The target is a DUF3277 family protein.

Target sequence: MGKIKTYNPKEVTVAFGNHIVTGYADDSFITIDPNGDGVTKKVGCDGEIVRSISPDDTYIVKITVLQTSDTNSFLQERFAEDRQTGNGMFPILIKDLKGGMVFSTDAAWPIKPASRGFGKESTNREWELHTGSGNLTE

Starting nanobody, numbered sequentially: QVQLQESGGGLVQAGGSLRLSCAASGSVDSLYSMGWYRQAPGKQRELVAVIARRYLRYADSVKGRFTISRDNAKNTVYLQMDSLRPEDTAVYYCNAIDRSNLDLRYWGQGTQVTVSS

Predicted structure:
């Protein structure tokens, strides 16, 4: 069982598909949790998208960004596409500042719309992404 | 080192179609994604479409009209542009992102698309 990994956003570059994650909330962290719950296989006709996941190979990725971050628009569009067609998955690549691989997966998706803080002045948006098989550098 | 060569631009009447091609050569195994951007005179360059394996994304302004596809054997990406409108007039640039360095982006020289009313 792997340990939850925590990263300072200034120490890594995170790509969701072709989108580079920006606009992190102040003092936030990127977390990668190994051994997330398993993922049921999702099967379609022609152009099949399969989420066949072993619990030992899956991850939960969490990020917190400001409400003004373009990452919110990307993830919201992916969430909507996935609900409509089942084809909203995207790859994740995370690299350290020297170009070393920190984490990769070919398939990730938001499980719900971003969580908001309480009160009318909350500017943070927290996204929880589940993944299929991935590689986390120990 | 990757080189990108666009082709297929030209003049077309509104409602018409064009197919753009972008052939990649060189160290193409390092590519993570390929896509198309466009820049109209006096405007900023904007994303049109991107493809990475099964991941596809389109700008809202072109959804349902444009289709991106990729031929991995030829390392070529295509943009099928249907139902063209005058506002689609722009220089279209092919773009690729390197897998080893996500800040490294390759650009083609661009191909002009002009849609007359």
């Amino acid at each position: 069982m792997g340990k939850i990994k925590t990263y300072n956003p200034k120490e890594v570059t995170v790509a969701f598909g072709n989108h580079i994650v920006t606009g992190y909330a102040d003092d936030s962290f990127i977390t990668i949790d190994p051994n997330g719950d398993g993922v049921t296989k999702k099967v379609g006709c022609d152009g099949e998208i399969v989420r066949s996941i072993s619990p030992d190979d899956t991850y939960i990725v969490k990020i917190t960004v400001l409400q003004t971050s373009d990452t919110n628009s990307f993830l919201q569009e992916r969430f909507a596409e996935d609900r409509q067609t089942g084809n909203g998955m995207f790859p994740i690549l995370i690299k350290d500042l020297k170009g070393g691989m920190v984490f990769s997966t070919d398939a990730a998706w938001p499980i719900k719309p971003a969580s908001r803080g309480f009160g009318k002045e909350s500017t943070n948006r927290e996204w929880e992404l589940h993944t299929g098989s991935g590689n986390l550098t120990e | 080192q990757v080189q990108l060569q666009e082709s297929g631009g030209g003049l077309v009447q509104a409602g018409g179609s064009l197919r753009l091609s972008c052939a990649a050569s060189g160290s193409v195994d390092s590519l993570y994604s390929m896509g198309w951007y466009r820049q109209a005179p006096g405007k900023q360059r904007e994303l049109v479409a991107v493809i990475a394996r099964r991941y596809l994304r389109y700008a809202d302004s072109v959804k349902g009209r444009f289709t991106i596809s990729r031929d991995n054997a030829k390392n070529t990406v295509y943009l099928q542009m249907d139902s063209l409108r005058p506002e689609d007039t722009a220089v279209y640039y092919c773009n690729a992102i390197d897998r080893s360095n996500l800040d490294l982006r390759y650009w083609g020289q661009g191909t002009q698309v002009t849609v007359s009313s």

All structures, and all judgements of whether a mutation strengthens, weakens or preserves binding, are computed rather than measured.

## Round 1

The nanobody mutations Y32D/Y55F/S100G are predicted to impair binding. In the starting design, Y32 in CDR1 hydrogen-bonds to the backbone of target G17 and rests against target P91 and L93. Y55 in CDR2 hydrogen-bonds to target N18, while S100 in CDR3 makes little contact. The variant cannot be placed reliably on the target, plausibly because it loses both the ring at 32 and the hydroxyl at 55. The starting design remains the incumbent.

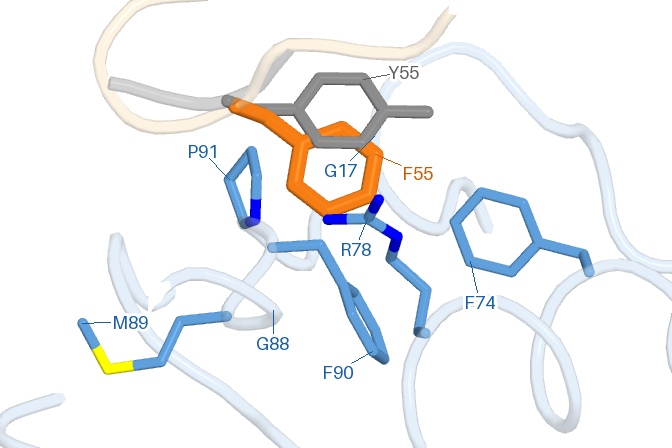
Y55F, overlaid on the earlier pose near target F74, F90 and P91, with the old side chain gray, the new one orange and the target's residues blue. Only one of the repeated predictions is pictured each time, with dashes for its possible hydrogen bonds; only those that persist from model to model count as bonds in the text.

## Round 2

Y55W is predicted to improve binding greatly. Tryptophan keeps the contacts with target G17, F90 and P91, and trades the hydrogen bond to target N18 for one to the backbone of target M89. Its broader ring and indole NH probably suit this largely nonpolar patch, outweighing losses such as the salt bridge from binder K63 to target E77. This variant becomes the incumbent.

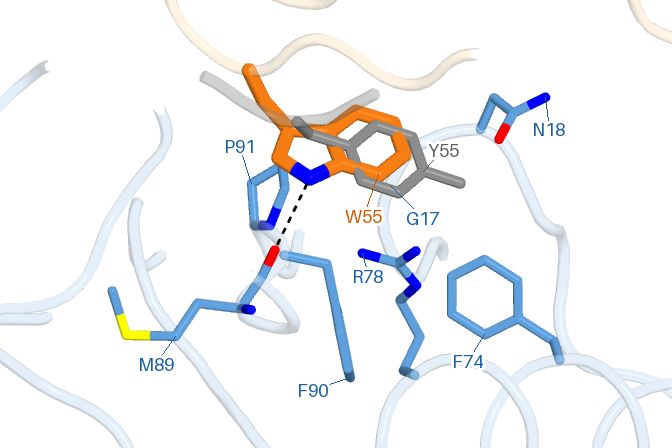
Y55W beside target G17, N18, M89, F90 and P91.

## Round 3

Y32N/R53N/S100Y is expected to reduce affinity sharply and is discarded. No dependable pose emerges. Asparagine lacks the ring that Y32 lays against target G17 and L93, and the charge with which CDR2 residue R53 pairs with target D106. Either loss, or the added bulk at 100, could contribute.

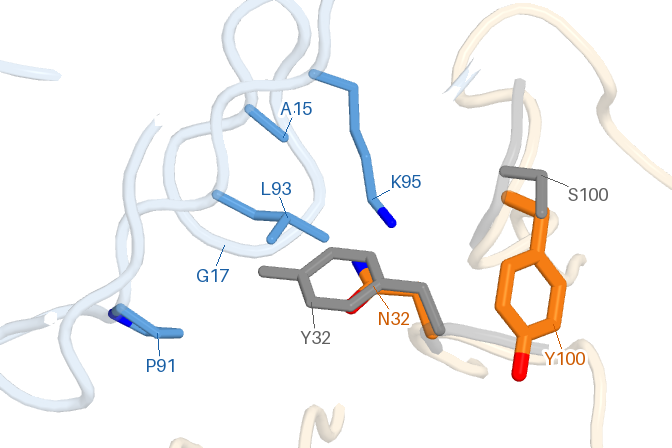
Y32N and S100Y with target G17, L93 and K95.

## Round 4

V50I/L102M is predicted to be strongly deleterious, so the incumbent stands. V50 in CDR2 normally touches target N18, and L102 in CDR3 nestles against target T13, L93 and K95. Both mutations preserve hydrophobicity, yet the binding mode becomes uncertain, suggesting that shape matters at one or both sites.

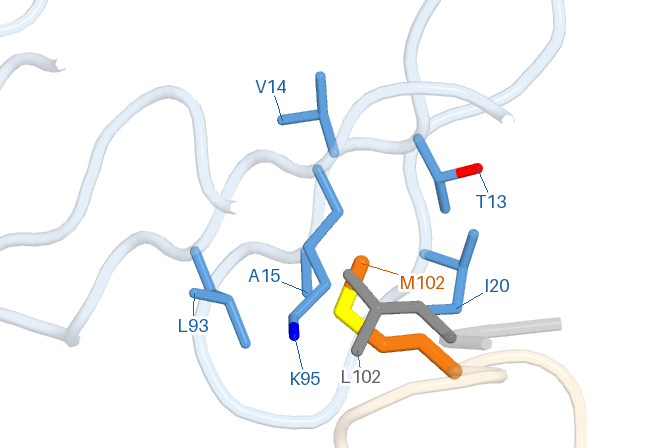
L102M near target T13, L93 and K95.

## Round 5

S100T is predicted to be neutral. Serine only grazes target K95 and G99, whereas threonine, with its extra methyl group, packs against G99. This small contact brings no evident benefit, and the incumbent keeps serine.

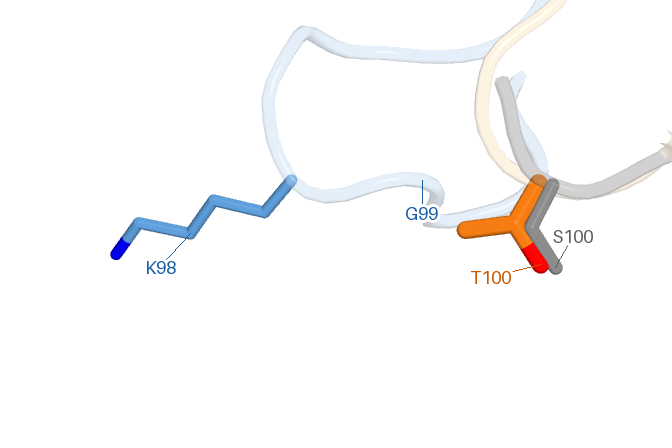
S100T beside target K98 and G99.

## Round 6

L102F is predicted to impair binding severely and is rejected. With this mutation alone, the nanobody no longer docks convincingly. The site formed by target T13, L93 and K95 appears to accommodate branched leucine much better than a larger, flat ring.

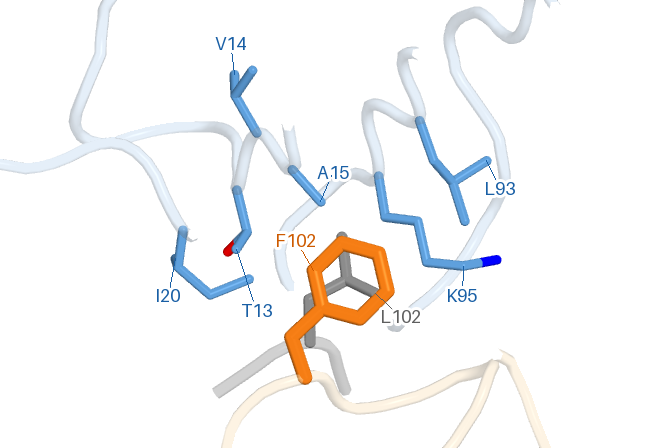
L102F among target T13, A15, I20, L93 and K95.

## Round 7

A52T/R99L/S100T is expected to enhance affinity. In CDR2, T52 reaches target G17, where alanine had no stable contact. In CDR3, R99 only brushed target L93 and K95, whereas L99 forms a backbone hydrogen bond to K95. Since that bond uses the main chain, leucine may help by settling the loop. T100 stays peripheral, and binder Y32 shifts its packing from target G17 to A15. The contributions cannot be separated, and all three mutations join Y55W in the incumbent.

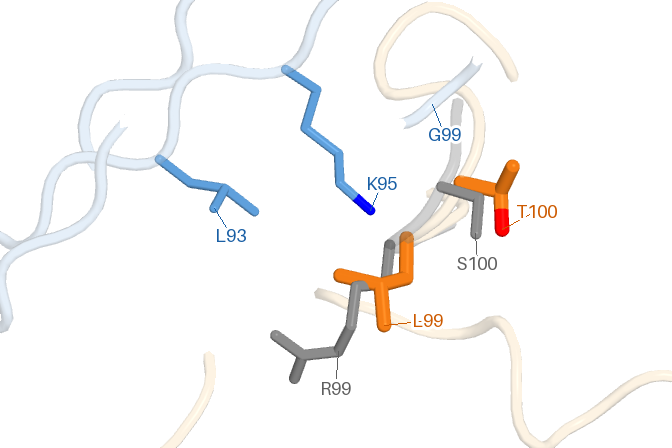
R99L and S100T with target L93, K95 and G99.

## Round 8

Y32W/R53L/I97V is predicted to be deleterious. W32 retains the hydrogen bond to target G17, and position 53 makes scant contact before or after. In CDR3, however, the shorter V97 loses isoleucine's contact with target N18, and L99 loses its bond to target K95. These losses may outweigh new packing against target P91. The incumbent is unchanged.

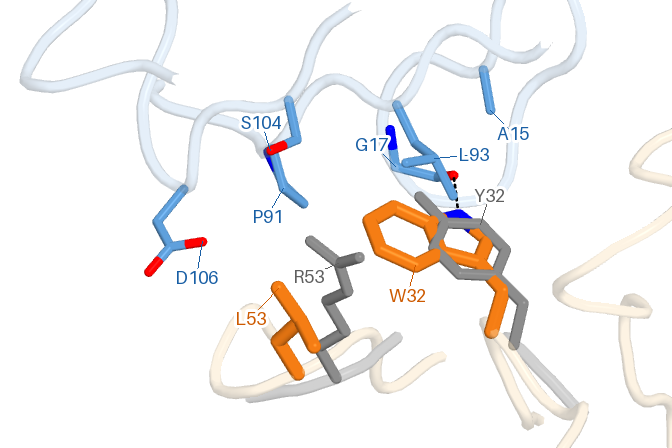
Y32W and R53L near target G17, P91, L93 and D106.

## Round 9

Reduced affinity is expected for D103N/R105Y, and this CDR3 pair is dropped. Both original residues lie at the margin of the interface. N103 makes no lasting contact, while Y105 gains packing against target I20. Although some other contacts form, binder W55 loses target F74, binder L102 loses target T13, and the bond from L99 to target K95 disappears. The gain at the edge seems to come at the expense of the centre.

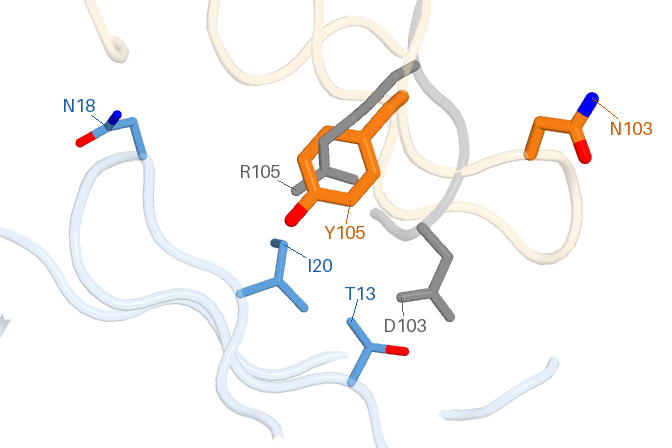
D103N and R105Y with target T13, N18 and I20.

## Round 10

Y32V/R57H/L102W is predicted to impair binding greatly and is not retained. No reliable complex is obtained. In the incumbent, R57 in CDR2 hydrogen-bonds to target N18, lies against F74 and forms a salt bridge with E77, a set of contacts that short, mostly uncharged histidine is unlikely to reproduce. The variant also removes the ring at 32 and puts a large one at 102, where phenylalanine was already poorly tolerated.

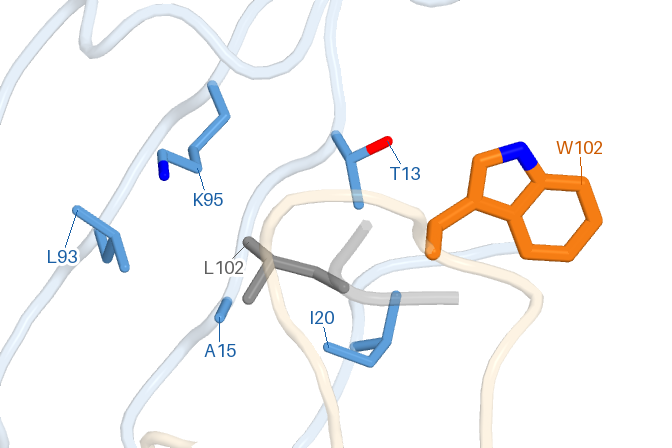
L102W, overlaid on the earlier pose, near target T13, L93 and K95.

## Round 11

A large drop in affinity is expected from R57T/L102F/D103S, leaving the incumbent in place. The pose is again uncertain. Threonine cannot replace the salt bridge from R57 to target E77, but L102F may be enough to explain the result, given round 6. Little can therefore be learned here about D103S.

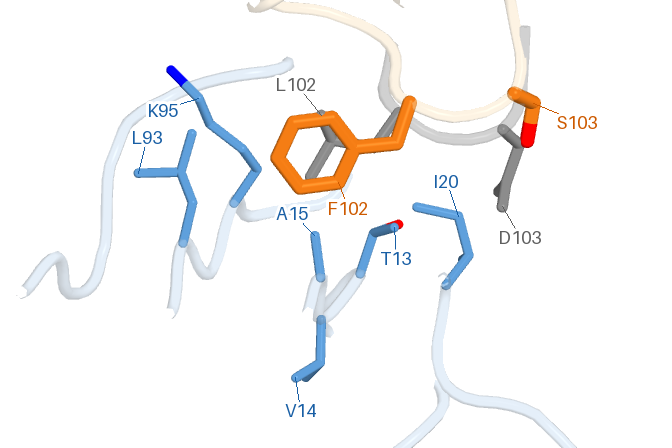
L102F and D103S beside target T13, I20, L93 and K95.

## Round 12

V50Q/R53I/T100Y is predicted to be highly deleterious and is set aside. Q50 keeps valine's contact with target N18 and even adds a hydrogen bond to it. Positions 53 and 100 have little contact in either design. The contacts do not explain this outcome.

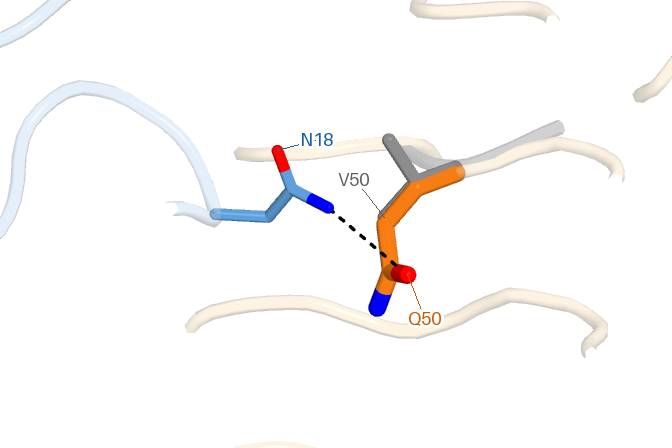
V50Q next to target N18.

## Round 13

L99F is expected to leave affinity essentially unchanged. Phenylalanine preserves the backbone hydrogen bond to target K95 and adds packing against target L93 and K95. Position 99 thus seems to accept either hydrophobic residue, and the incumbent keeps leucine.

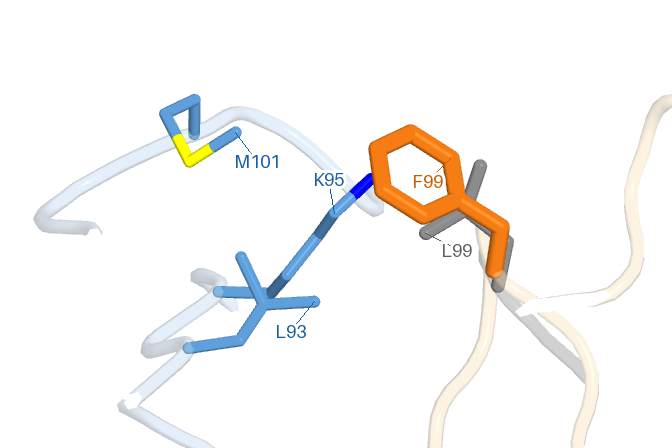
L99F with target L93, K95 and M101.

## Round 14

Y32N/L99F/R105Y is predicted to impair binding severely and is discarded. N32 loses tyrosine's hydrogen bond to target G17 and scarcely reaches target L93. The nanobody shifts, with F99 and Y105 both meeting target I20, while F99 loses the bond to target K95 and L102 leaves target T13 and L93. Because L99F alone was neutral, suspicion falls on the other mutations or on the combination.

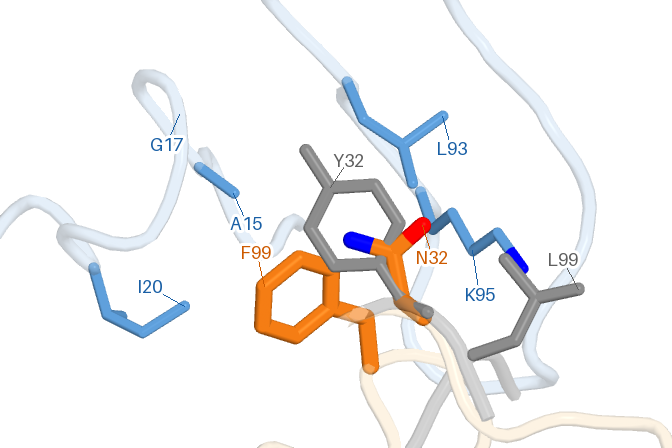
Y32N and L99F near target A15, G17, I20, L93 and K95.

## Round 15

R53G/D103S is predicted to be beneficial. In the incumbent, R53 only skims target L93, S104 and D106, as D103 does target T13 and I20. G53 has no persistent contact, S103 lightly touches target T13, and binder T52 loses its packing against target G17. The contacts offer no clear reason for the gain, though removing poorly paired charges may lower the cost of shedding water. Both mutations enter the incumbent.

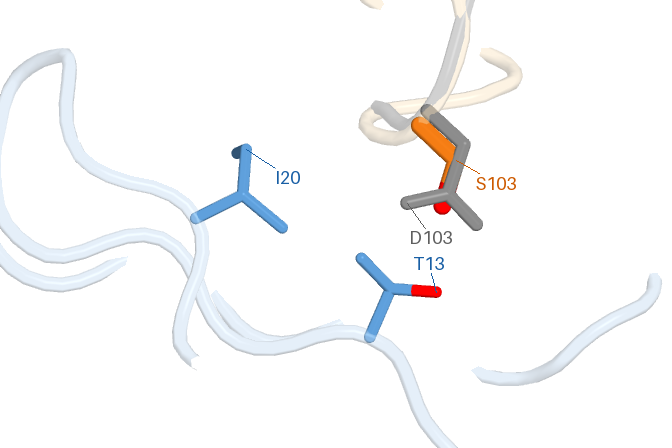
D103S beside target T13 and I20.

## The final design

The best design carries A52T/R53G/Y55W/R99L/S100T/D103S. It is predicted to bind far better than the starting nanobody, and its interface is modelled with confidence.

Final sequence: QVQLQESGGGLVQAGGSLRLSCAASGSVDSLYSMGWYRQAPGKQRELVAVITGRWLRYADSVKGRFTISRDNAKNTVYLQMDSLRPEDTAVYYCNAIDLTNLSLRYWGQGTQVTVSS

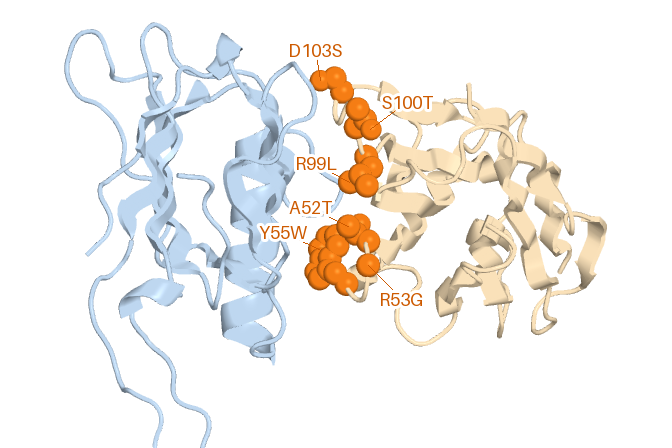
The final complex, with the target pale blue, the binder pale orange and side chains that differ from the start as orange spheres.

## What the target wants

The predictions favor two aromatic anchors that combine packing with a hydrogen bond to the target's backbone. Binder W55, the only mutation predicted to help on its own, covers target G17, F74, F90 and P91 and bonds to M89. Binder Y32 covers target A15, G17 and L93 and bonds to G17. They also favor leucine at binder position 102, against target T13, L93 and K95.

In support, the aliphatic binder residues V50 and I97 flank target N18, and R105 bonds to its backbone. The long, positive side chains of binder R57 and K63 pair with target E77 and E81, respectively. None of these is tested alone. Binder position 99 accepts leucine or phenylalanine while its backbone bonds to target K95, and small, uncharged residues are favored jointly at 53 and 103.

The predictions argue against an aromatic ring at 102 and, from combined mutations only, against replacing Y32, V50, R57 or R105. Extra contacts at the edge are not favored when they come with the loss of central ones.